The target, an antibiotic biosynthesis monooxygenase from Streptomycetaceae: MIAFVNRFQVTGSCQEFEEAFDRTSAFFAAQPGFLRHRLLHHINDPELYVNVADWEDEDSFRRALAQPEFAEHRTALRALSSSDPNLYTPMLERVAR

The starting design, an 89-residue minibinder: MTPREERQRREILRRVKRHKNILLQLYRDVRAGRLNFSPAQQAAVHAGLQALAEVQFQAKFEPEQVDFDAMGREVAALEVQVDALDRAA

Predicted starting complex, target first:
């Protein structure tokens, strides 16, 4: 399992950003190897968001990025925001008893 | 990738991150009313963010398709533009 974490500073309309992100996440949810995600909104700065997504492996994530449809979603999000995307290997996980 | 290309990739990503952070601070200062940029200067901040974001994506996720010498020259040109905006602040 690999974690994809992307921090966004919205520079356009937050409503338009959330709508564009909803379409992007629907695309990713249909891709082989996607497991789950959460788009998080910063509690104090309304223009800051973080998406945390789990994928089966890096190859499945990279195959999803290579789809031509993703290029359109990436362009739409870039028009509305700046982001810092990174991949992580899970190090420690704990679930409530 | 060769060891040289790996070093170029890491250096490019460090420079991109630094200059994106400069532009994001300029954006936030304009939004907060601490900085009075013209519409042309604001458009330049946005254009720089978009260009640096594309470089970042390619270097992080498509490195096998990158000519790192050419990308380094592109980043150097963007840095000049960002530094000029930063000096104008």
């Amino acid at each position: 399992m690999i974690a994809f974490v992307n921090r966004f500073q919205v520079t356009g309309s937050c409503q338009e950003f959330e709508e564009a992100f909803d379409r992007t996440s629907a695309f990713f949810a249909a891709q082989p190897g996607f497991l789950r995600h959460r788009l998080l909104h910063h509690i104090n700065d309304p223009e800051l968001y973080v998406n945390v997504a789990d994928w089966e492996d890096e190859d499945s994530f990279r195959r999803a990025l290579a789809q031509p449809e993703f290029a359109e979603h990436r362009t739409a999000l870039r028009a509305l925001s700046s982001s810092d995307p990174n991949l992580y290997t899970p190090m420690l996980e704990r679930v409530a008893r | 990738m060769t060891p040289r290309e790996e070093r170029q990739r890491r250096e490019i990503l460090r420079r991109v991150k630094r200059h994106k952070n400069i532009l994001l601070q300029l954006y936030r200062d304009v939004r907060a009313g601490r900085l009075n940029f013209s519409p042309a200067q604001q458009a330049a901040v946005h254009a720089g963010l978009q260009a640096l974001a594309e470089v970042q994506f390619q270097a992080k996720f498509e490195p096998e398709q990158v000519d790192f010498d050419a990308m380094g020259r592109e980043v150097a040109a963007l840095e000049v533009q960002v530094d000029a905006l930063d000096r104008a602040a």

The site on the target includes a hydrophobic patch around Phe4, Phe61, Leu65, Phe70 and Pro85, the basic pair Arg74 and Arg78, and a polar surface around Gln9, Thr11, Glu47 and Ser82 through Asp84. The binder's first helix faces the polar surface, while its second runs past the arginines to the patch. All structures and outcomes here come from computation, and none has been checked by experiment.

## Variant 1

What happens when the binder's second helix takes the swap Gln50 to Arg?

Prediction: The variant is inferior by the score, so the starting design remains the template. Both side chains rest against target Arg78, and placing one positive charge beside another is the likely cost.

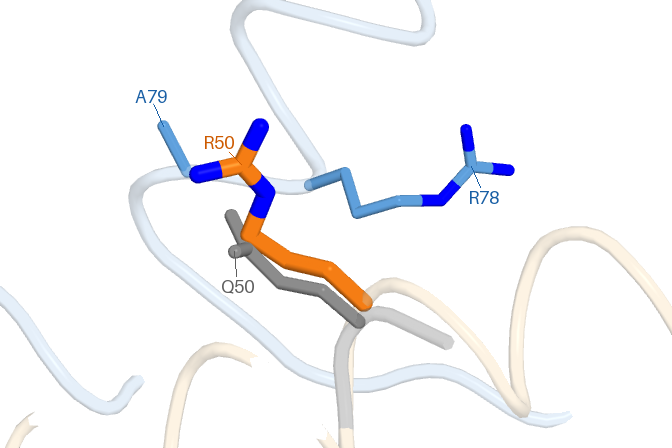
Binder Gln50 to Arg, with the old side chain gray, the new one orange, and target Arg78 and Ala79 blue. Each close-up shows one of several predicted models, with close polar atoms joined by dashes; the text counts only contacts that most of the models share.

## Variant 2

Farther along that helix, what does binder Phe61 to Glu do?

Prediction: Binding is expected to be far weaker. The ring lies against target Phe61, Leu65, Pro85 and Leu87, whereas with Glu the binder cannot be placed reliably. Burying a carboxylate among those nonpolar groups is probably too costly.

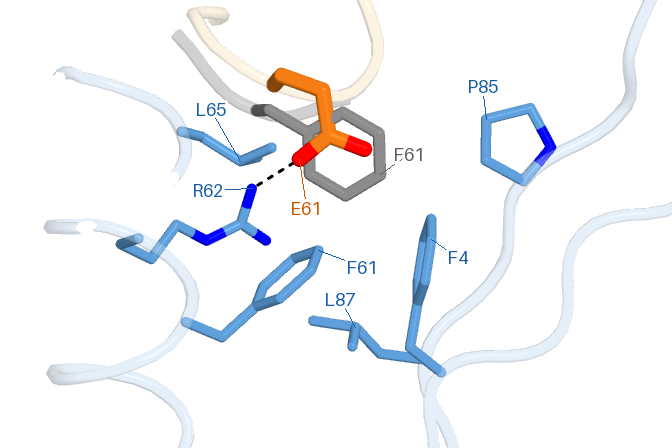
Binder Phe61 to Glu, with target Phe61, Leu65, Pro85 and Leu87.

## Variant 3

How does the binder's first helix respond to Leu24 to Val?

Prediction: The score is essentially unchanged, and Leu stays. Val still meets target Gln9, suggesting that a smaller branched side chain suffices. Nearby, target Glu47 loses its hydrogen bond to binder Tyr27 but gains a salt bridge to binder Arg28.

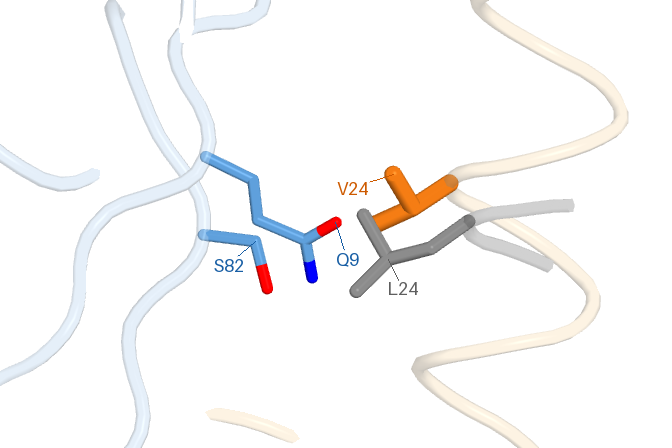
Binder Leu24 to Val, beside target Gln9 and Ser82.

## Variant 4

What follows from pairing Gln50 to Glu with Phe57 to Trp in the binder's second helix?

Prediction: This variant is predicted to bind more tightly and becomes the template. Trp keeps the old ring's contacts with target Leu65, Phe70 and Arg74 and also reaches Phe4 and Pro85. Glu, like Gln, lies against target Arg78. Fuller packing and complementary charge could both help, but their shares cannot be separated.

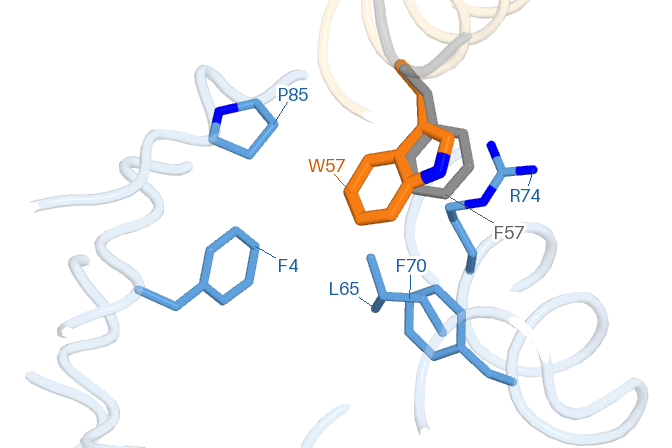
Binder Phe57 to Trp, among target Phe4, Leu65, Phe70, Arg74 and Pro85.

## Variant 5

And Leu24 to Gln with Tyr27 to His, in the binder's first helix?

Prediction: By the score, the pair is inferior. Gln trades Leu's packing against target Gln9 and Ser82 for a hydrogen bond to that serine. His touches target Gln9 and Thr11 but lacks Tyr's hydrogen bond to Glu47. Either swap could be responsible.

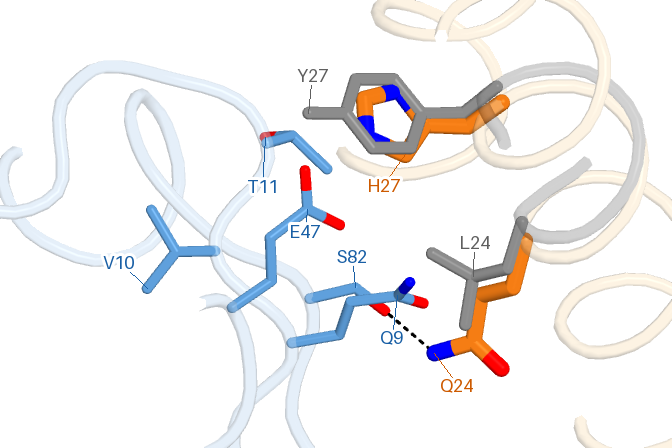
Binder Leu24 to Gln and Tyr27 to His, with target Gln9, Thr11, Glu47 and Ser82.

## Variant 6

Suppose the binder takes Lys17 to Val in its first helix and Glu54 to Leu in its second. What then?

Prediction: Modelled binding weakens. Lys only grazes target Asp84, and Val finds no lasting partner. Glu forms salt bridges with target Arg74 and Arg78 that Leu cannot replace, making this the likelier, though unproven, cause.

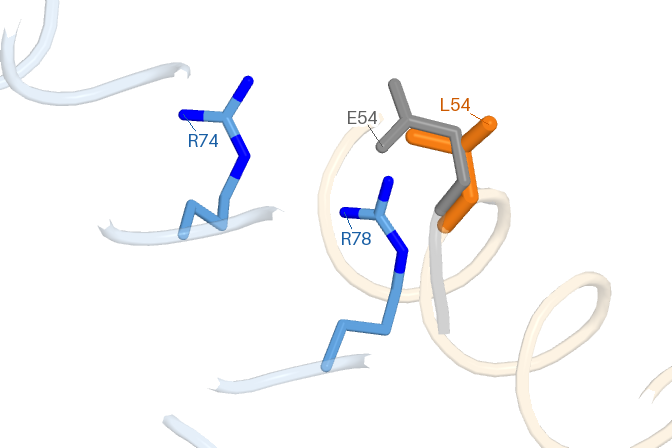
Binder Glu54 to Leu, facing target Arg74 and Arg78.

## Variant 7

What does binder Tyr27 to Val do on its own?

Prediction: It is superior by the score and joins the template. Val keeps the contact with target Thr11 while giving up Tyr's packing and hydrogen bond with Glu47. Elsewhere, target Arg78 gains a salt bridge to binder Glu50 and a hydrogen bond to the backbone of binder Ala53, although binder Glu54 parts from target Arg74. The smaller side chain may let the helices settle differently.

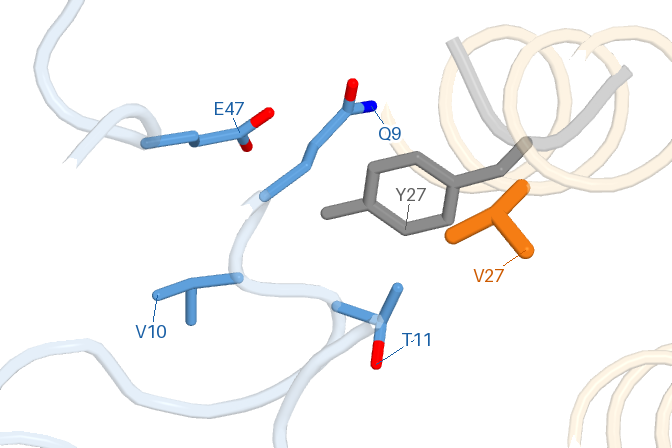
Binder Tyr27 to Val, near target Gln9, Val10, Thr11 and Glu47.

## Variant 8

How does a positive charge fare, with binder Leu24 to Arg?

Prediction: The variant is predicted to bind much more weakly. Where Leu nestles against target Gln9 and Ser82, Arg approaches target Arg7, which probably repels it. Binder Lys20 also loses its hydrogen bond to target Ser82.

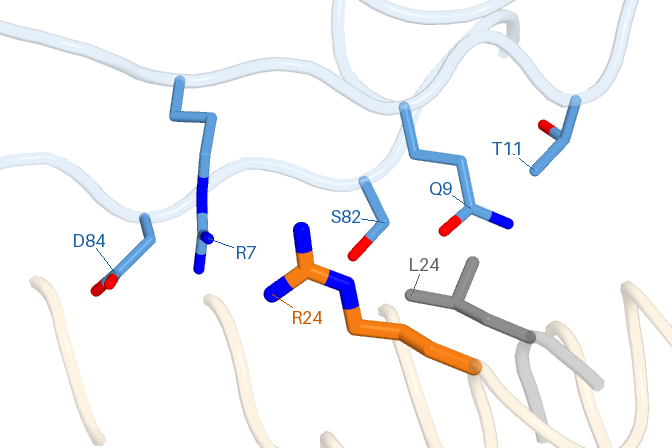
Binder Leu24 to Arg, with target Arg7, Gln9 and Ser82.

## Variant 9

What about binder Leu24 to Ala together with Glu54 to Met?

Prediction: The score rates this far inferior. Ala scarcely reaches target Gln9 and Ser82, and Met reduces a salt bridge with target Arg78 to a glancing touch. New salt bridges from binder Lys17 and Arg28 apparently cannot offset the combined losses.

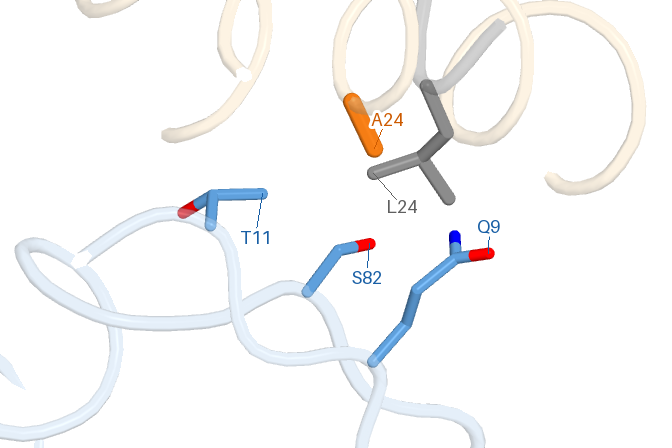
Binder Leu24 to Ala, beside target Gln9, Thr11 and Ser82.

## Variant 10

What would you expect from Leu49 to Val in the binder's second helix?

Prediction: Computed binding is far weaker. Both side chains merely brush target Ser82, and binder Glu54 even regains its salt bridge with target Arg74, so the contacts do not explain the result.

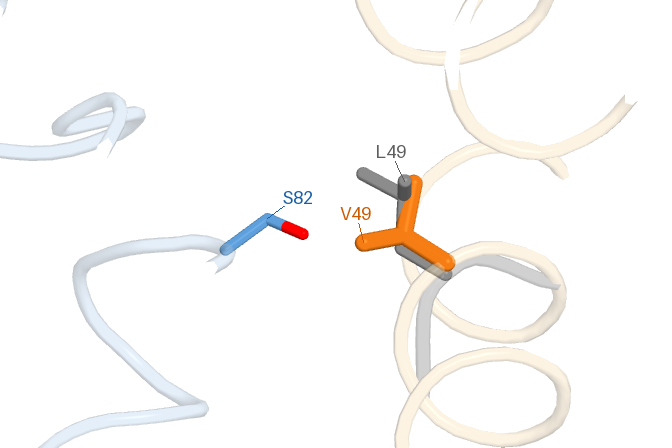
Binder Leu49 to Val, near target Ser82.

## Variant 11

How does the binder fare with Arg28 to Glu in its first helix plus Glu54 to Phe?

Prediction: It is greatly inferior by the score. Arg hydrogen-bonds to target Gln9, whereas its replacement brings a negative charge near target Glu47. Phe forfeits the salt bridge to target Arg78, which also loses its bonds to binder Glu50 and Ala53. Repulsion and lost pairing may both contribute.

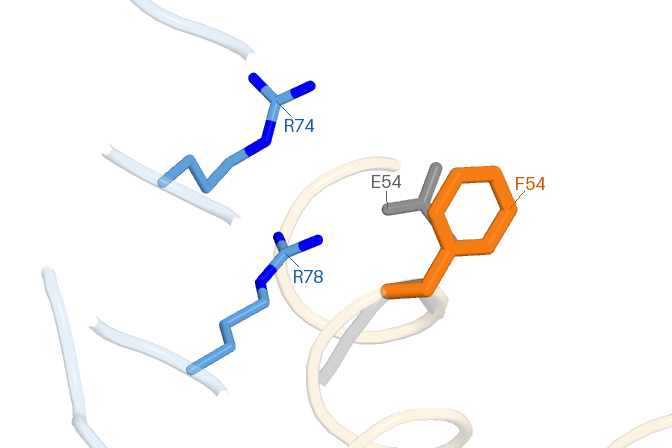
Binder Glu54 to Phe, facing target Arg74 and Arg78.

## Variant 12

What comes of Ala53 to Asp in the binder's second helix?

Prediction: Tighter binding is predicted, and the swap enters the template. Asp stays against target Arg78 and adds packing and a hydrogen bond with Ser82. A short acid plausibly suits this spot between a positive charge and a hydroxyl. Binder Glu54 also recovers its salt bridge to target Arg74, while binder Glu50 loses its own to target Arg78.

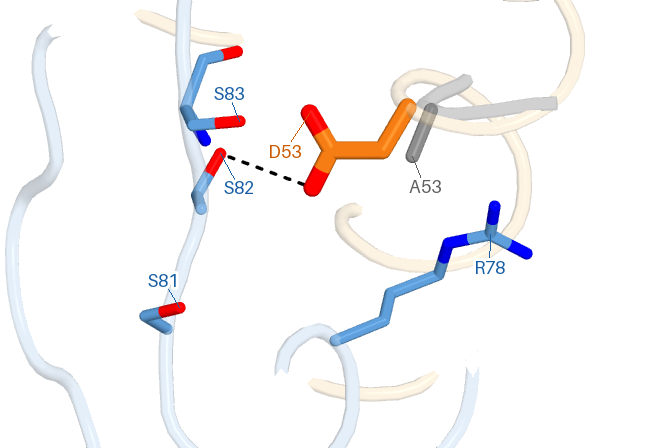
Binder Ala53 to Asp, with target Arg78, Ser81, Ser82 and Ser83.

## Variant 13

In the same binder helix, what do Asp53 to Lys and Gln56 to Leu do together?

Prediction: The pair is far inferior by the score. In the template, Asp engages target Arg78 and Ser82 while Gln skims Ser83 through Pro85; the variant yields no dependable bound arrangement. Repulsion between Lys and target Arg78 is plausible, but Leu may share the blame.

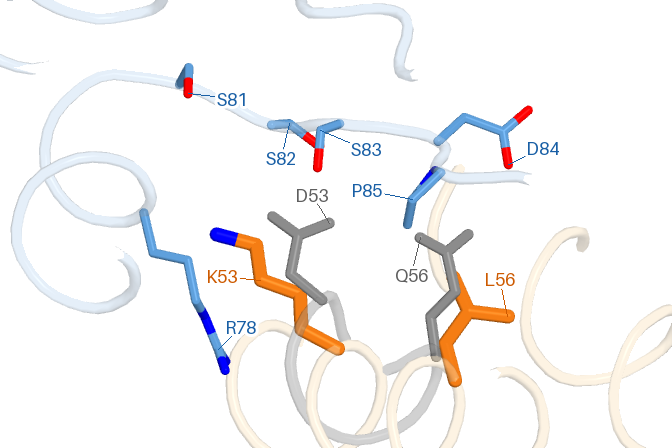
Binder Asp53 to Lys and Gln56 to Leu, with target Arg78 and Ser81 through Pro85.

## Variant 14

Back on the binder's first helix, what is the effect of Arg31 to Met?

Prediction: Expected binding stays about the same, and the template keeps Arg. It hydrogen-bonds to the backbone of target Val10, Thr11 and Gly12, while Met makes no persistent contact. Those bonds may be worth little more than the bonds to water they replace.

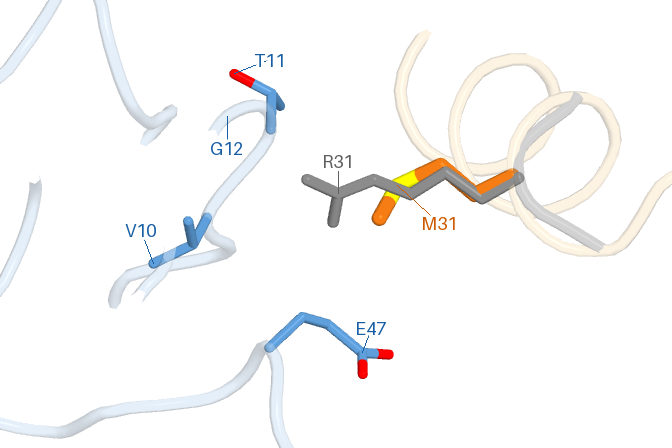
Binder Arg31 to Met, near target Val10, Thr11, Gly12 and Glu47.

## Variant 15

How does binder Asp53 to His compare with the template?

Prediction: It is predicted to bind far more weakly. His hydrogen-bonds to target Arg78 and Ser83 but loses Ser82, and the salt bridge from binder Glu54 to target Arg74 disappears. Asp's charge or compact shape seems to matter more than hydrogen bonding alone.

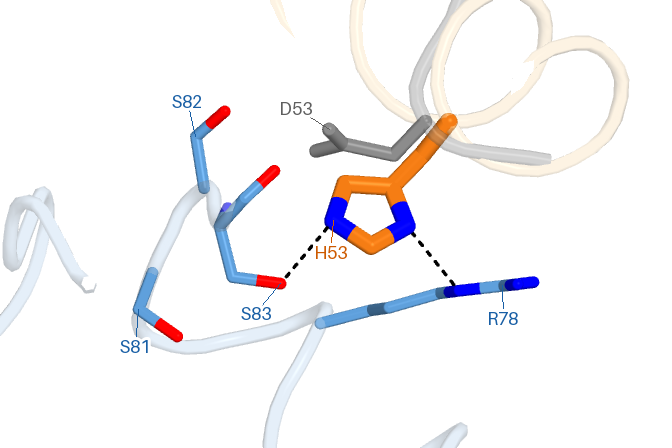
Binder Asp53 to His, beside target Arg78, Ser82 and Ser83.

## Variant 16

What does Lys20 to Thr bring to the binder's first helix?

Prediction: The two designs are about level by the score, so Lys stays. Thr drops the hydrogen bonds to target Ser82 and the Ser83 backbone, and binder Asp53 also loses hold of target Ser82. A new bond from binder Gln56 to the backbone of target Ser83 may compensate.

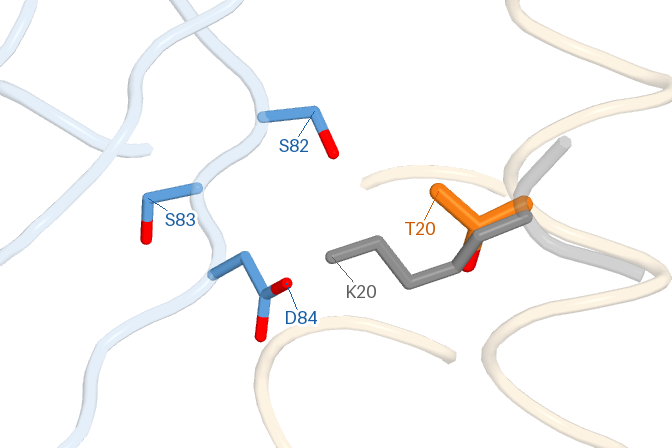
Binder Lys20 to Thr, with target Ser82, Ser83 and Asp84.

## Variant 17

What happens with a larger side chain, binder Leu24 to Trp?

Prediction: The score finds it inferior. Trp retains target Gln9 and Ser82 and adds Thr11, but binder Val27 loses its contact with that threonine, and binder Arg31 its bond to target Gly12. The ring may crowd its neighbours.

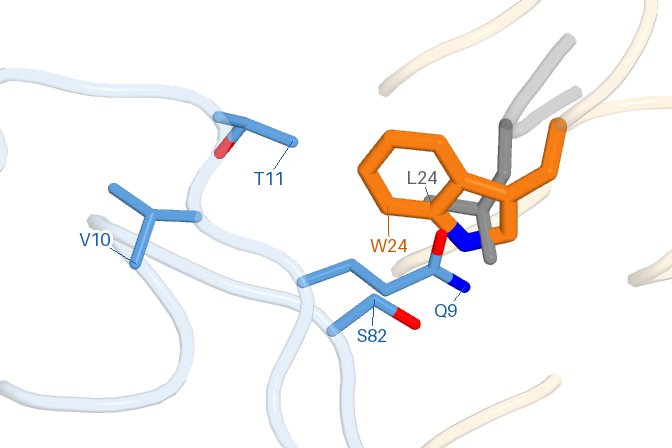
Binder Leu24 to Trp, among target Gln9, Val10, Thr11 and Ser82.

## Variant 18

How does an exchange of rings, binder Trp57 to Tyr, turn out?

Prediction: Modelled binding hardly changes, and Trp is retained. Tyr holds target Leu65, Phe70 and Arg74 but misses Phe4 and Pro85. Trp's extra reach may be dispensable, or offset by a new hydrogen bond from binder Gln56 to the backbone of target Ser83.

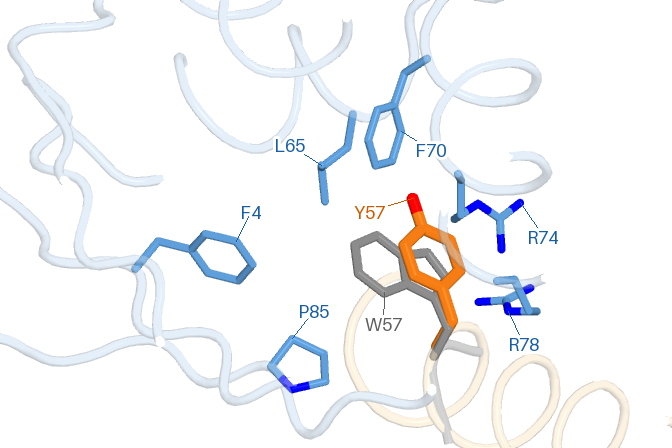
Binder Trp57 to Tyr, with target Phe4, Leu65, Phe70, Arg74 and Pro85.

## Variant 19

And what of binder Leu24 to Phe?

Prediction: Weaker binding is expected, so the template stands. Phe keeps target Gln9 and picks up Thr11 and Glu47, but leaves Ser82. A flat ring seems to fit here less well than a compact branched chain.

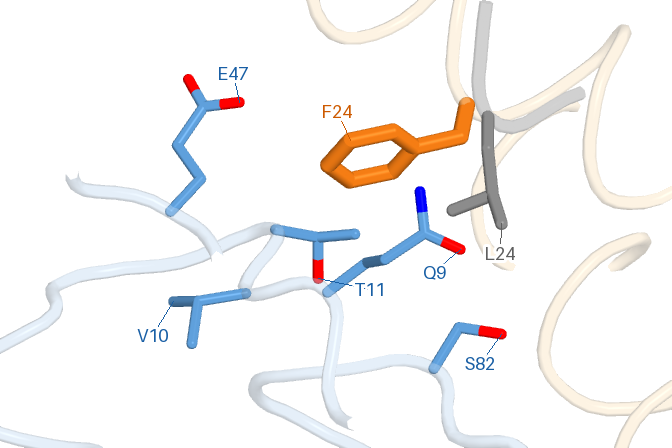
Binder Leu24 to Phe, near target Gln9, Thr11, Glu47 and Ser82.

## The resulting design

The best design overall: MTPREERQRREILRRVKRHKNILLQLVRDVRAGRLNFSPAQQAAVHAGLEALDEVQWQAKFEPEQVDFDAMGREVAALEVQVDALDRAA

It carries Tyr27 to Val, Gln50 to Glu, Ala53 to Asp and Phe57 to Trp. It is far superior to the start by the score, and its interface is modelled with confidence.

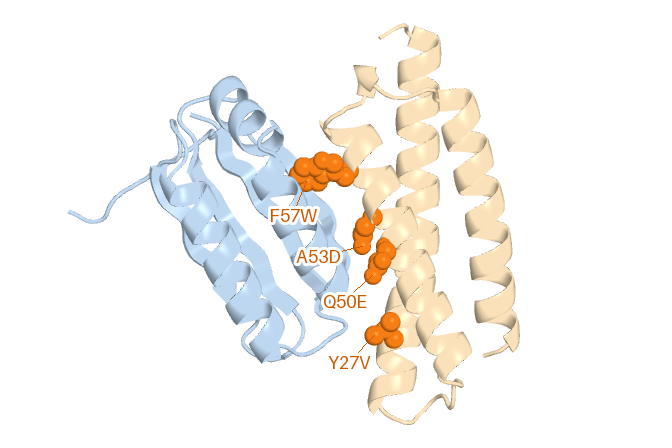
The whole final complex, with the target pale blue, the binder pale orange, and side chains that differ from the start as orange spheres.

## What this target wants

The predictions favor aromatic rings at binder positions 57 and 61, covering the hydrophobic patch. Trp and Tyr serve about equally at 57, while replacing Phe with an acid at 61 is heavily penalized.

Opposite target Arg74 and Arg78, they favor acids at binder positions 50, 53 and 54. The evidence is cleanest for Asp53, since Glu50 arrives with another swap and Glu54 is only ever removed in paired swaps. Variants bringing Arg, Lys, His or hydrophobic side chains to these positions all fare worse.

On the binder's first helix, they favor modest branched side chains: Leu or Val at 24, avoiding Arg and large rings, and Val at 27. Binder Lys20 and Arg31 can each be replaced at little predicted cost despite their hydrogen bonds, whereas Leu49 is best kept even though it hardly meets the target.